# Design review: a minibinder against elongation factor P

The surface covered by this binder consists mostly of β-strands and their connecting loops, with hydrophobic side chains set among charged ones. It belongs to elongation factor P from Malpighiales, and the sequence shown may be one domain of that protein. The 63-residue starting minibinder pairs two short strands with the target's strands and rests a helix beside them.

Target sequence: MFLVHDKLNLYNAVKTWQCYSEKRQIYEVVDARHKQQGRGGAMMQVELRNIDGGNKESLRFGTEDAVEKVFVEEKSFTCLYVEHGTAYLMDPEKFEQLEVPTELFGEAAAYLKEEMKVTLQLYDERPLSGSIPKHVTCTIKETPPPVKGLSATPRYKKALLDNNVTILVPPFLEVGEEIVVNTIDNSYMRRAN

Starting binder: QRPPPKTERVTIKELMEEFEERKNARNKLAREERKGKGDKGDDKDEEFERLLRYNRFKILIDQ

Modelled complex:
């Protein structure tokens, strides 16, 4: 049951949206800043990014203006392969293919590989973002020669992985070793052995 | 007939409060990771911003 006051606030928010659109767009809230206009007239400056084009917009809302918050579903897929910035995924239950831009995975896209289980965040069957496993096995492709007799003070060296990501690894590792990488912060964890 | 996708109507005030709660939680996590590991302030700030993007709210706006 709406109070008369709440109904008027909702009407104003809907009216504002209708002035800008004939169709609904999904935006990611990037930042929201309080803009004090006086005790009773607080405004919010909200920085938005359109999901489709990545374009940023800045809009003003009253603090009592209403918006629709999107709830996403998470669904697992198996990565078939990646080609030309597109990840080809398969629903492991229905065997239906889905193609998504690798940008959905952000910087983690470099770790995508065949047979990897990934998770998509969906709204109305539309992919909005994607996640890969936190731990992925990679092979060292290039790194300086190993160092004998490690000191008590840890030192790291650069290693180029088989996915062309460069990370810091302990100096005792060598080319051809399989290692487990934390894909969130691009850190070495351990040998995969 | 398909059920409509789930949304929740919230005020901008409520959305901002949740946004700030998530931001504060991520700041606390970043500080605890600095204490437990070496400090590369610029790298950590960039990592924090990346993690924030993964959990940011999405809203619908009519065009």
């Amino acid at each position: 049951m709406f109070l008369v006051h709440d109904k008027l606030n909702l009407y104003n928010a809907v009216k504002t949206w209708q002035c800008y659109s004939e169709k609904r767009q999904i935006y990611e809230v990037v930042d929201a800043r309080h803009k004090q206009q006086g005790r009773g007239g607080a405004m919010m400056q909200v920085e938005l990014r359109n999901i489709d084009g990545g374009n940023k917009e800045s809009l003003r809302f009253g603090t009592e203006d209403a918006v629709e918050k999107v709830f996403v579903e998470e669904k697992s897929f198996t990565c078939l392969y990646v080609e030309h910035g597109t990840a080809y995924l398969m629903d492991p239950e229905k065997f239906e293919q889905l193609e998504v831009p690798t940008e959905l995975f952000g910087e983690a896209a470099a770790y995508l590989k065949e047979e990897m289980k990934v998770t998509l965040q969906l709204y109305d069957e539309r992919p909005l973002s994607g996640s890969i496993p936190k731990h992925v096995t990679c092979t060292i492709k290039e790194t300086p020669p190993p160092v004998k007799g490690l000191s008590a003070t840890p030192r790291y060296k650069k290693a180029l992985l088989d996915n062309n990501v460069t990370i810091l690894v302990p100096p005792f590792l060598e080319v051809g070793e399989e290692i487990v990488v934390n894909t969130i912060d691009n850190s070495y964890m351990r040998r995969a052995n | 007939q398909r059920p409509p996708p789930k949304t929740e109507r919230v005020t901008i005030k409520e959305l901002m409060e949740e946004f700030e709660e998530r931001k504060n939680a991520r700041n606390k996590l970043a500080r605890e990771e600095r204490k437990g590991k070496g400090d590369k302030g610029d790298d950590k700030d960039e990592e924090f911003e990346r993690l924030l993007r993964y959990n940011r709210f999405k809203i619908l706006i009519d065009q």

All structures and binding outcomes here come from computation, and none has been measured. Each design makes one or more swaps in the parent sequence, meaning the best binder so far.

## 1. K6Y

Binder Lys6, just before the first strand, forms a backbone hydrogen bond with target Phe71. For the K6Y variant, predicted binding improves.

Tyr6 keeps that bond and also packs against Phe71, so aromatic contact is a likely source of the gain. Elsewhere, binder Lys58 adds polar contacts with target Glu28 and Gln121. The swap is carried forward.

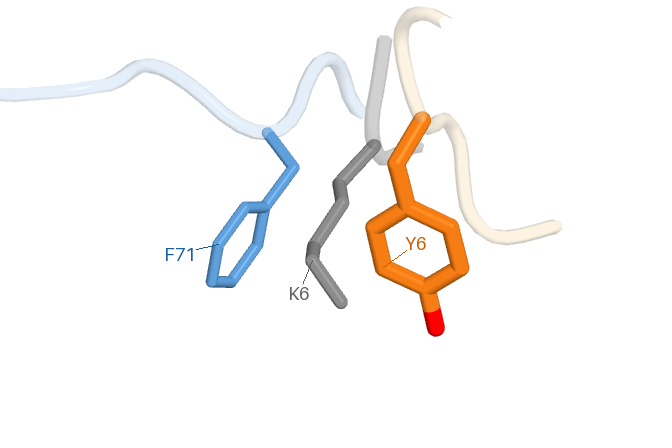
K6Y beside target Phe71, with the old side chain in gray, the new one in orange and the target in blue. Throughout, dashed lines are the polar contacts of just the one model drawn; the text follows the consensus of the predictions, so the two can differ.

## 2. P5N, I12M and L60I

Binder Pro5, in the opening loop, touches target Tyr123 and Asp124. Ile12, on the first helix, meets a target patch including Met44, Phe61 and Val67. Leu60, on the second strand, covers target Arg24, Ile26, Glu68 and Val70. The computed call for these three swaps is that binding is up.

Asn5 adds a backbone hydrogen bond to Tyr123, and Met12 adds one to target Thr63 while leaving Met44. Ile60 stops packing against Glu68 but keeps its backbone bond there. The extra bonds may help, though no swap can be credited alone. All three are kept.

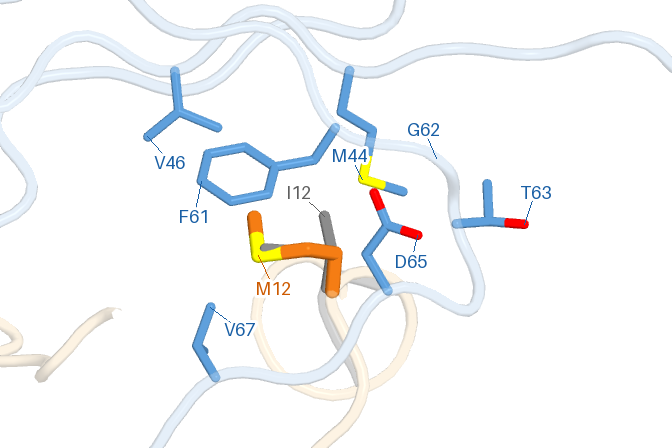
I12M among target Met44, Phe61, Thr63, Asp65 and Val67.

## 3. I61T

Binder Ile61, just past the second strand, rests against target Tyr27. In this model, I61T appears to leave the binder worse at binding.

Thr61 still reaches Tyr27, but a smaller, polar side chain probably suits the aromatic surface less well. Ile61 stays.

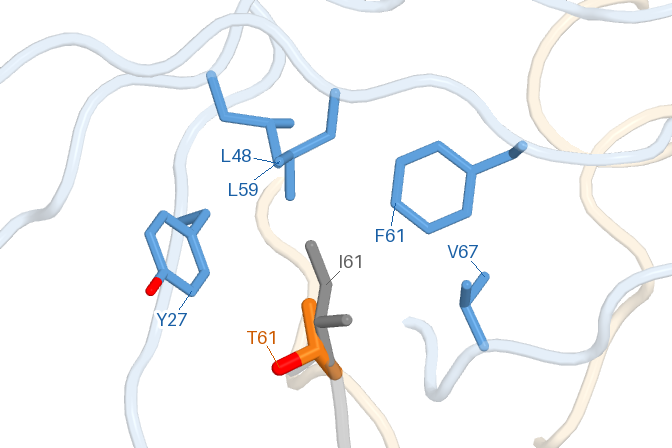
I61T near target Tyr27, Leu48 and Phe61.

## 4. I59F

Binder Ile59, on the second strand, pairs with the backbone of target Tyr27 and contacts Val29, Leu48 and Val67. With I59F in place, the binder is expected to bind less well.

Phe59 retains those contacts and gains a backbone bond with target Tyr11, but the binder shifts and its Tyr6 loses the bond to target Phe71. The ring may be too bulky here, and the swap is dropped.

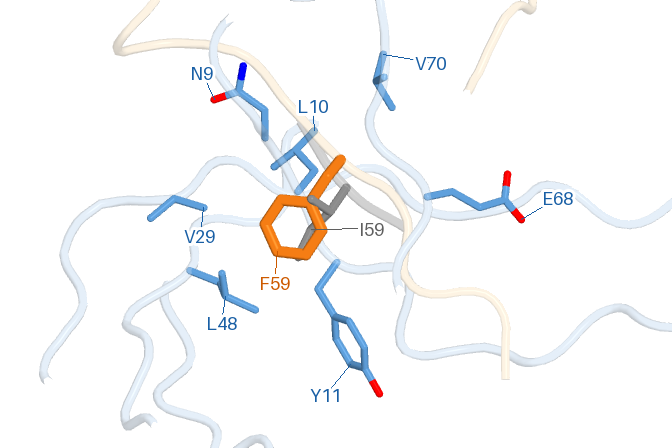
I59F with target Tyr11, Val29, Leu48 and Val70.

## 5. E49M

Binder Glu49, on the second helix, touches target Pro133 and Lys134 and hydrogen-bonds to the latter's backbone. On evaluation, E49M is predicted to bind more strongly than the parent sequence.

Met49 gives up the hydrogen bond and lies against target Lys134 and Ile184. A flexible nonpolar chain plausibly suits the isoleucine and the lysine's hydrocarbon stem. Met49 joins the parent sequence.

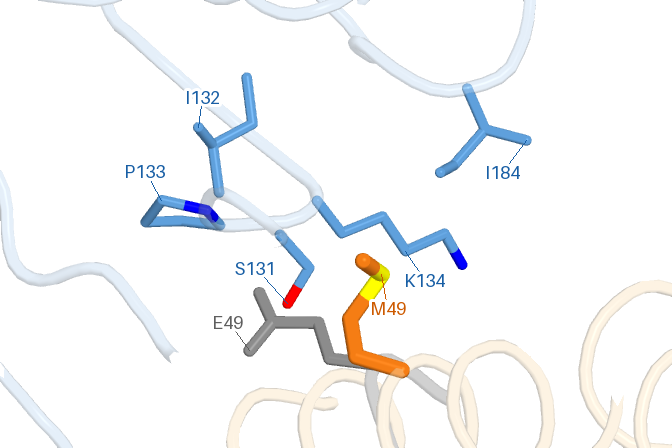
E49M beside target Pro133, Lys134 and Ile184.

## 6. I59F alongside Met49

In the updated parent sequence, binder Ile59 touches target Val29 and Val67 and still pairs with Tyr27. With I59F introduced, modelled affinity falls.

Phe59 adds packing against target Tyr27 and Leu48, while binder Met12 stops packing against target Asp65. Crowding may outweigh the added contact, and Ile59 remains.

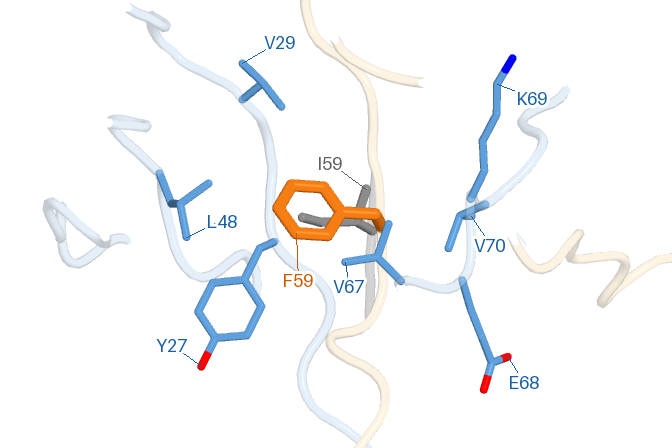
I59F among target Tyr27, Val29, Leu48 and Val67.

## 7. E8I, T11Y and K58H

On the binder's first strand, Glu8 contacts target Lys69 and Phe71, and Thr11 touches Glu64. On its second, Lys58 forms a salt bridge with target Glu28, hydrogen-bonds to Gln121 and Ser129, and lies against Ile51, Val70 and Leu128. For this variant, computed binding deteriorates.

Ile8 and Tyr11 keep their partners, but His58 loses the salt bridge, both of those hydrogen bonds and Ile51. Its shorter reach is a plausible cause, though not an isolated one. None of the swaps is kept.

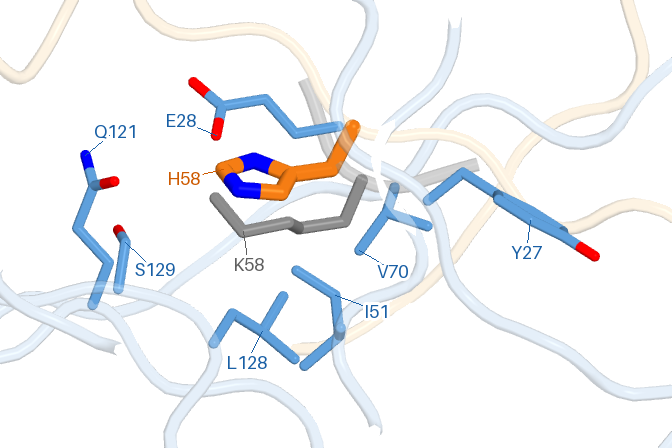
K58H with target Glu28, Ile51, Gln121 and Ser129.

## 8. P4G

Binder Pro4, in the opening loop, shares a backbone hydrogen bond with target Asp124. The call for P4G is that predicted binding is flat.

Gly4 keeps that bond and adds one to target Phe71, perhaps offsetting contacts lost by binder Arg2 and Asn5. The parent sequence retains Pro4.

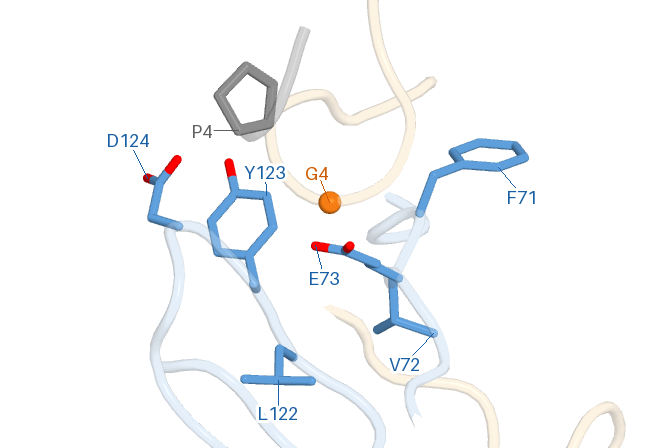
P4G near target Phe71, Tyr123 and Asp124.

## 9. M12W, M49V and L52W

Binder Met12 sits against target Phe61, Thr63, Asp65 and Val67. On the second helix, Met49 covers target Lys134 and Ile184, while Leu52 only grazes Ile184. In this model, the three swaps appear to weaken binding.

Trp12 extends to target Val29, Met44 and Val46, and Trp52 packs against Ile184 as Val49 leaves it. Binder Phe19 loses target Asp31 and Ala32. Either tryptophan's bulk or valine's short reach could be responsible. The set is dropped.

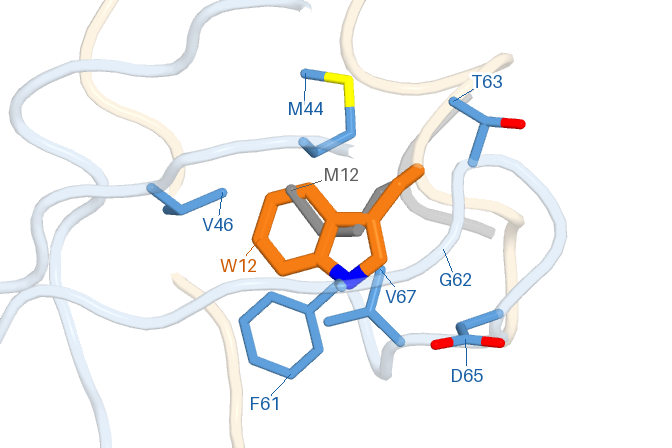
M12W among target Met44, Val46, Phe61 and Val67.

## 10. I60Y and D62E

Binder Ile60 covers target Arg24, Ile26 and Val70. Asp62, in the binder's tail, forms a salt bridge with Arg24 but lies near the like-charged target Glu68. With both swaps in place, binding is expected to be about the same.

Tyr60 spreads onto target Gln25 and Glu68, while Glu62 loses both the bridge and the like-charge contact. These effects may cancel, and the parent sequence stands.

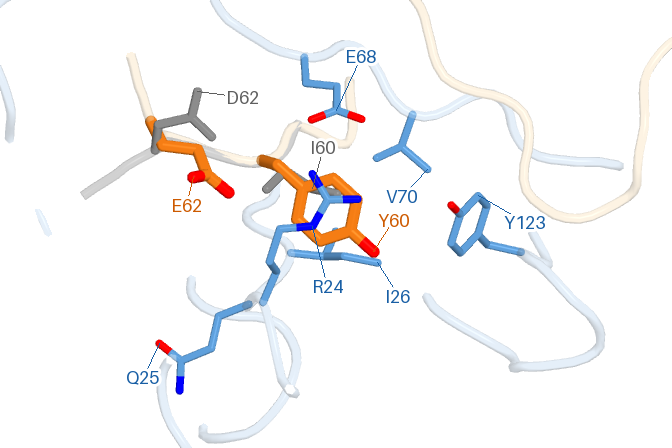
I60Y and D62E beside target Arg24, Gln25, Ile26 and Glu68.

## 11. R2I, Y6I and I60E

Binder Arg2 and Tyr6, in the opening loop, both touch target Phe71, and Ile60 rests on target Arg24, Ile26 and Val70. This design is predicted to bind far more weakly than the parent sequence.

Ile2 makes no stable contact, Ile6 stays on Phe71, and Glu60 keeps only its backbone bond with target Glu68. Placing a charge over hydrophobic residues is probably costly, though the other swaps may contribute. All are discarded.

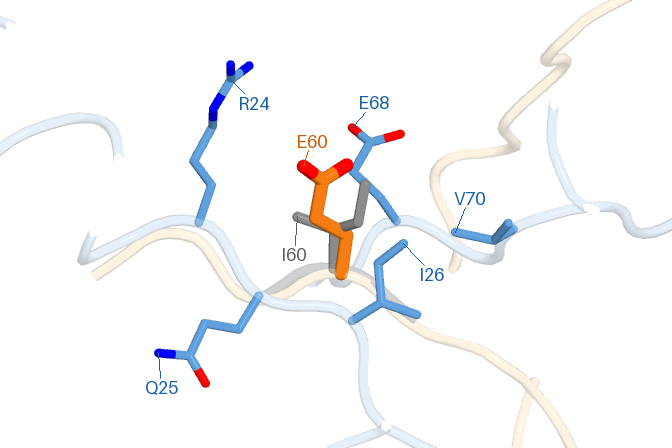
I60E with target Arg24, Ile26, Glu68 and Val70.

## 12. P4M, Y6A and R56A

Binder Pro4 bonds to target Asp124, and Tyr6 lies against target Phe71. Arg56, just before the binder's second strand, contacts target Glu28 and the backbone of Gly130. With these swaps introduced, computed affinity falls.

Met4 loses the Asp124 bond, Ala6 keeps only its backbone bond with Phe71, and Ala56 loses Gly130. The result fits the value of Tyr6 in design 1, but any of these losses could matter. The parent sequence is unchanged.

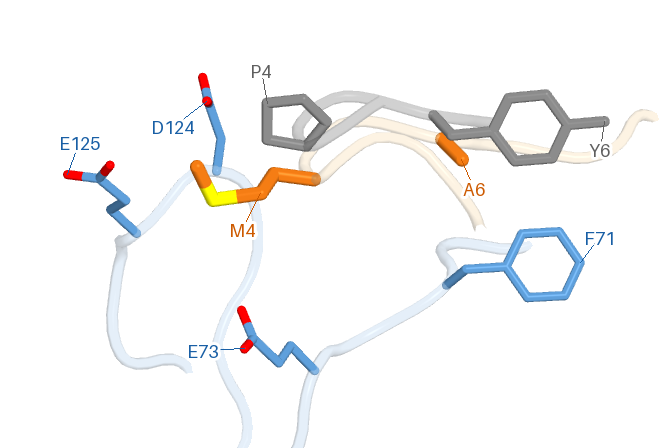
Y6A and P4M near target Phe71, Glu73 and Asp124.

## 13. R2Y

Binder Arg2 leans on target Phe71. For the R2Y variant, predicted binding is essentially unchanged.

Tyr2 finds no lasting partner, suggesting that this terminal contact matters little and was not the main problem in design 11. Arg2 stays.

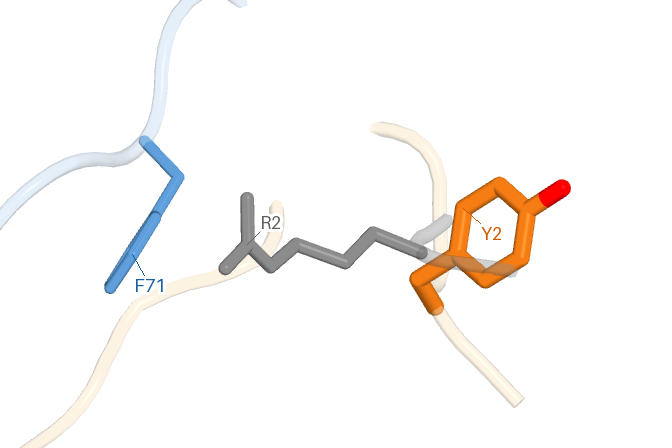
R2Y with target Phe71.

## 14. K13P and K58Y

Binder Lys13, near the start of the first helix, touches target Thr63 and bonds to its backbone. Binder Lys58 spans the mixed polar and hydrophobic site around target Glu28, Ile51 and Val70. The modelled call for this pair is that binding is up.

Tyr58 loses the salt bridge but keeps the hydrogen bonds to target Gln121 and Ser129 and adds Val72. Pro13 still touches Thr63, without the backbone bond. Broader packing or a stiffer helix start could explain the gain. Both swaps are carried forward.

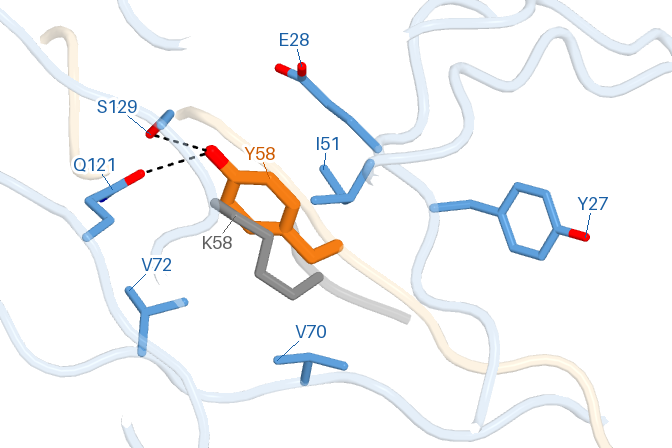
K58Y among target Glu28, Ile51, Val72, Gln121 and Ser129.

## 15. G38D, I59F and I61T

Binder Gly38, between the helices, has no stable target contact. Ile59 meets target Val29, Leu48 and Val67, and Ile61 meets target Tyr27 and Phe61. In this model, the combination appears to bind less well.

Asp38 remains unengaged, Phe59 reaches Phe61, and Thr61 leaves it while gaining a backbone bond with target Gln25. I59F and I61T each fare worse alone, so they probably explain the decline. No swap is kept.

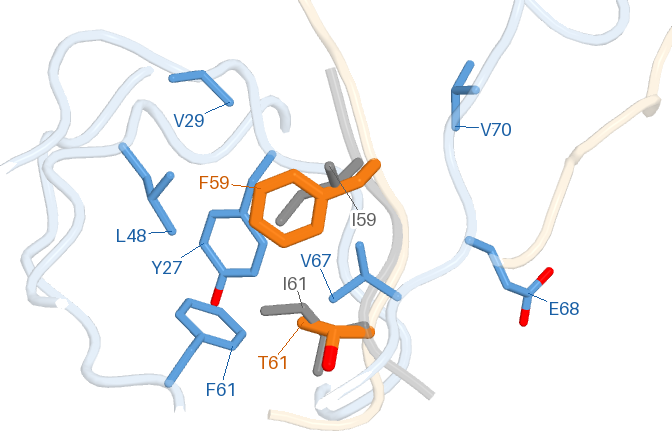
I59F and I61T beside target Tyr27, Val29, Leu48 and Phe61.

## 16. P4G, M12I and I59V

Binder Pro4 bonds to target Asp124, Met12 now touches target Met44, Phe61 and Asp65, and Ile59 contacts target Val29, Leu48 and Val67. With these swaps in place, the binder is expected to bind about equally well.

Gly4 keeps its bond and Ile12 adds Val67. Val59 loses Leu48, but binder Ile61 picks it up, which may compensate. The parent sequence stands.

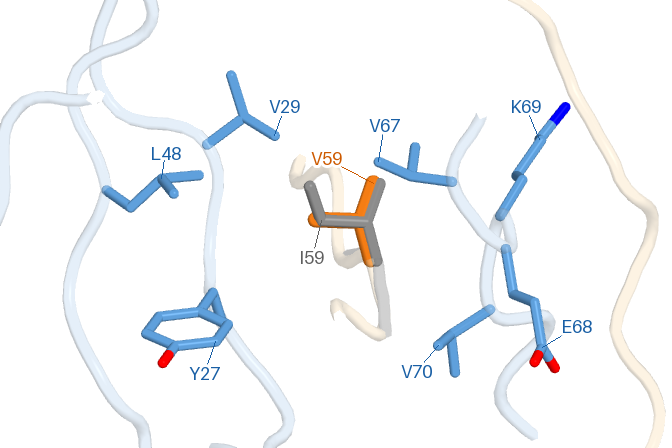
I59V with target Val29, Leu48 and Val67.

## 17. N5I, R9W and M49W

Binder Asn5 engages target Tyr123 and Asp124, Arg9 on the first strand touches target Ala66, and Met49 covers target Lys134 and Ile184. On evaluation, predicted binding is far weaker than that of the parent sequence.

Both tryptophans touch more of the target, but Ile5 loses its hold, as do binder Arg2 and Pro4. Release of the opening loop may explain the drop, although the added bulk could also contribute. The swaps are discarded.

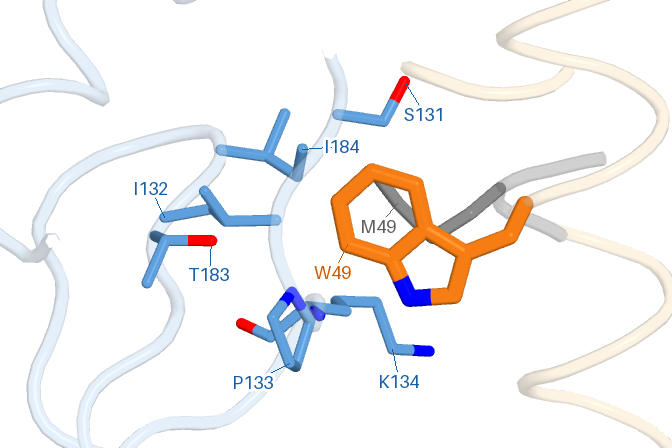
M49W beside target Ser131, Pro133, Lys134 and Ile184.

## 18. T11Y, F19I and F48E

Binder Thr11 skims target Thr63, Asp65 and Ala66. Phe19, on the first helix, covers target Val29 through Ala32, and Phe48, on the second, meets target Lys134 and Ile184. With these swaps introduced, modelled affinity falls.

Tyr11 packs against target Glu64 and Ala66, while Ile19 loses target Val30 and Asp31. Glu48 trades its packing for a salt bridge with Lys134. Lost aromatic coverage is a plausible cause, though neither phenylalanine is tested alone. None is adopted.

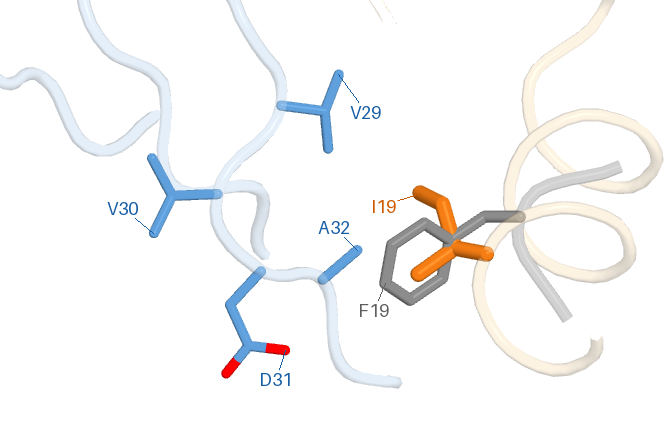
F19I with target Val29, Val30, Asp31 and Ala32.

## The resulting binder

Design 14 is the best overall, with a confidently modelled interface and far better predicted binding than the start. It carries P5N, K6Y, I12M, K13P, E49M, K58Y and L60I.

Final sequence: QRPPNYTERVTMPELMEEFEERKNARNKLAREERKGKGDKGDDKDEEFMRLLRYNRFYIIIDQ

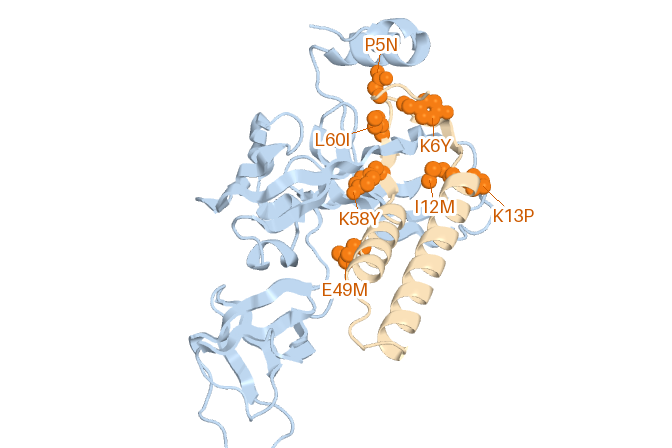
The final complex, with the target in pale blue, the binder in pale orange and side chains that differ from the start as orange spheres.

## What this target wants

The predictions favor backbone pairing with target Tyr27, Val29 and Val67 through Val70, supported by well-fitted hydrophobic side chains. Single swaps give the clearest evidence: binder Tyr6 against target Phe71, Met49 against target Lys134 and Ile184, and Ile61 against target Tyr27. Binder position 59 prefers a compact branched residue, with valine tolerated in combination.

Grouped swaps more tentatively favor binder Asn5, methionine or isoleucine at 12, phenylalanine at 19 and 48, and a hydrophobic residue at 60. They also favor Pro13 together with Tyr58, which offers both packing and hydrogen bonds. Binder positions 2 and 4 appear more forgiving.

The predictions argue against phenylalanine at 59 and threonine at 61 and, less directly, against glutamate at 60, histidine at 58 and several added tryptophans at once. Fit appears to count for more than the extent of contact.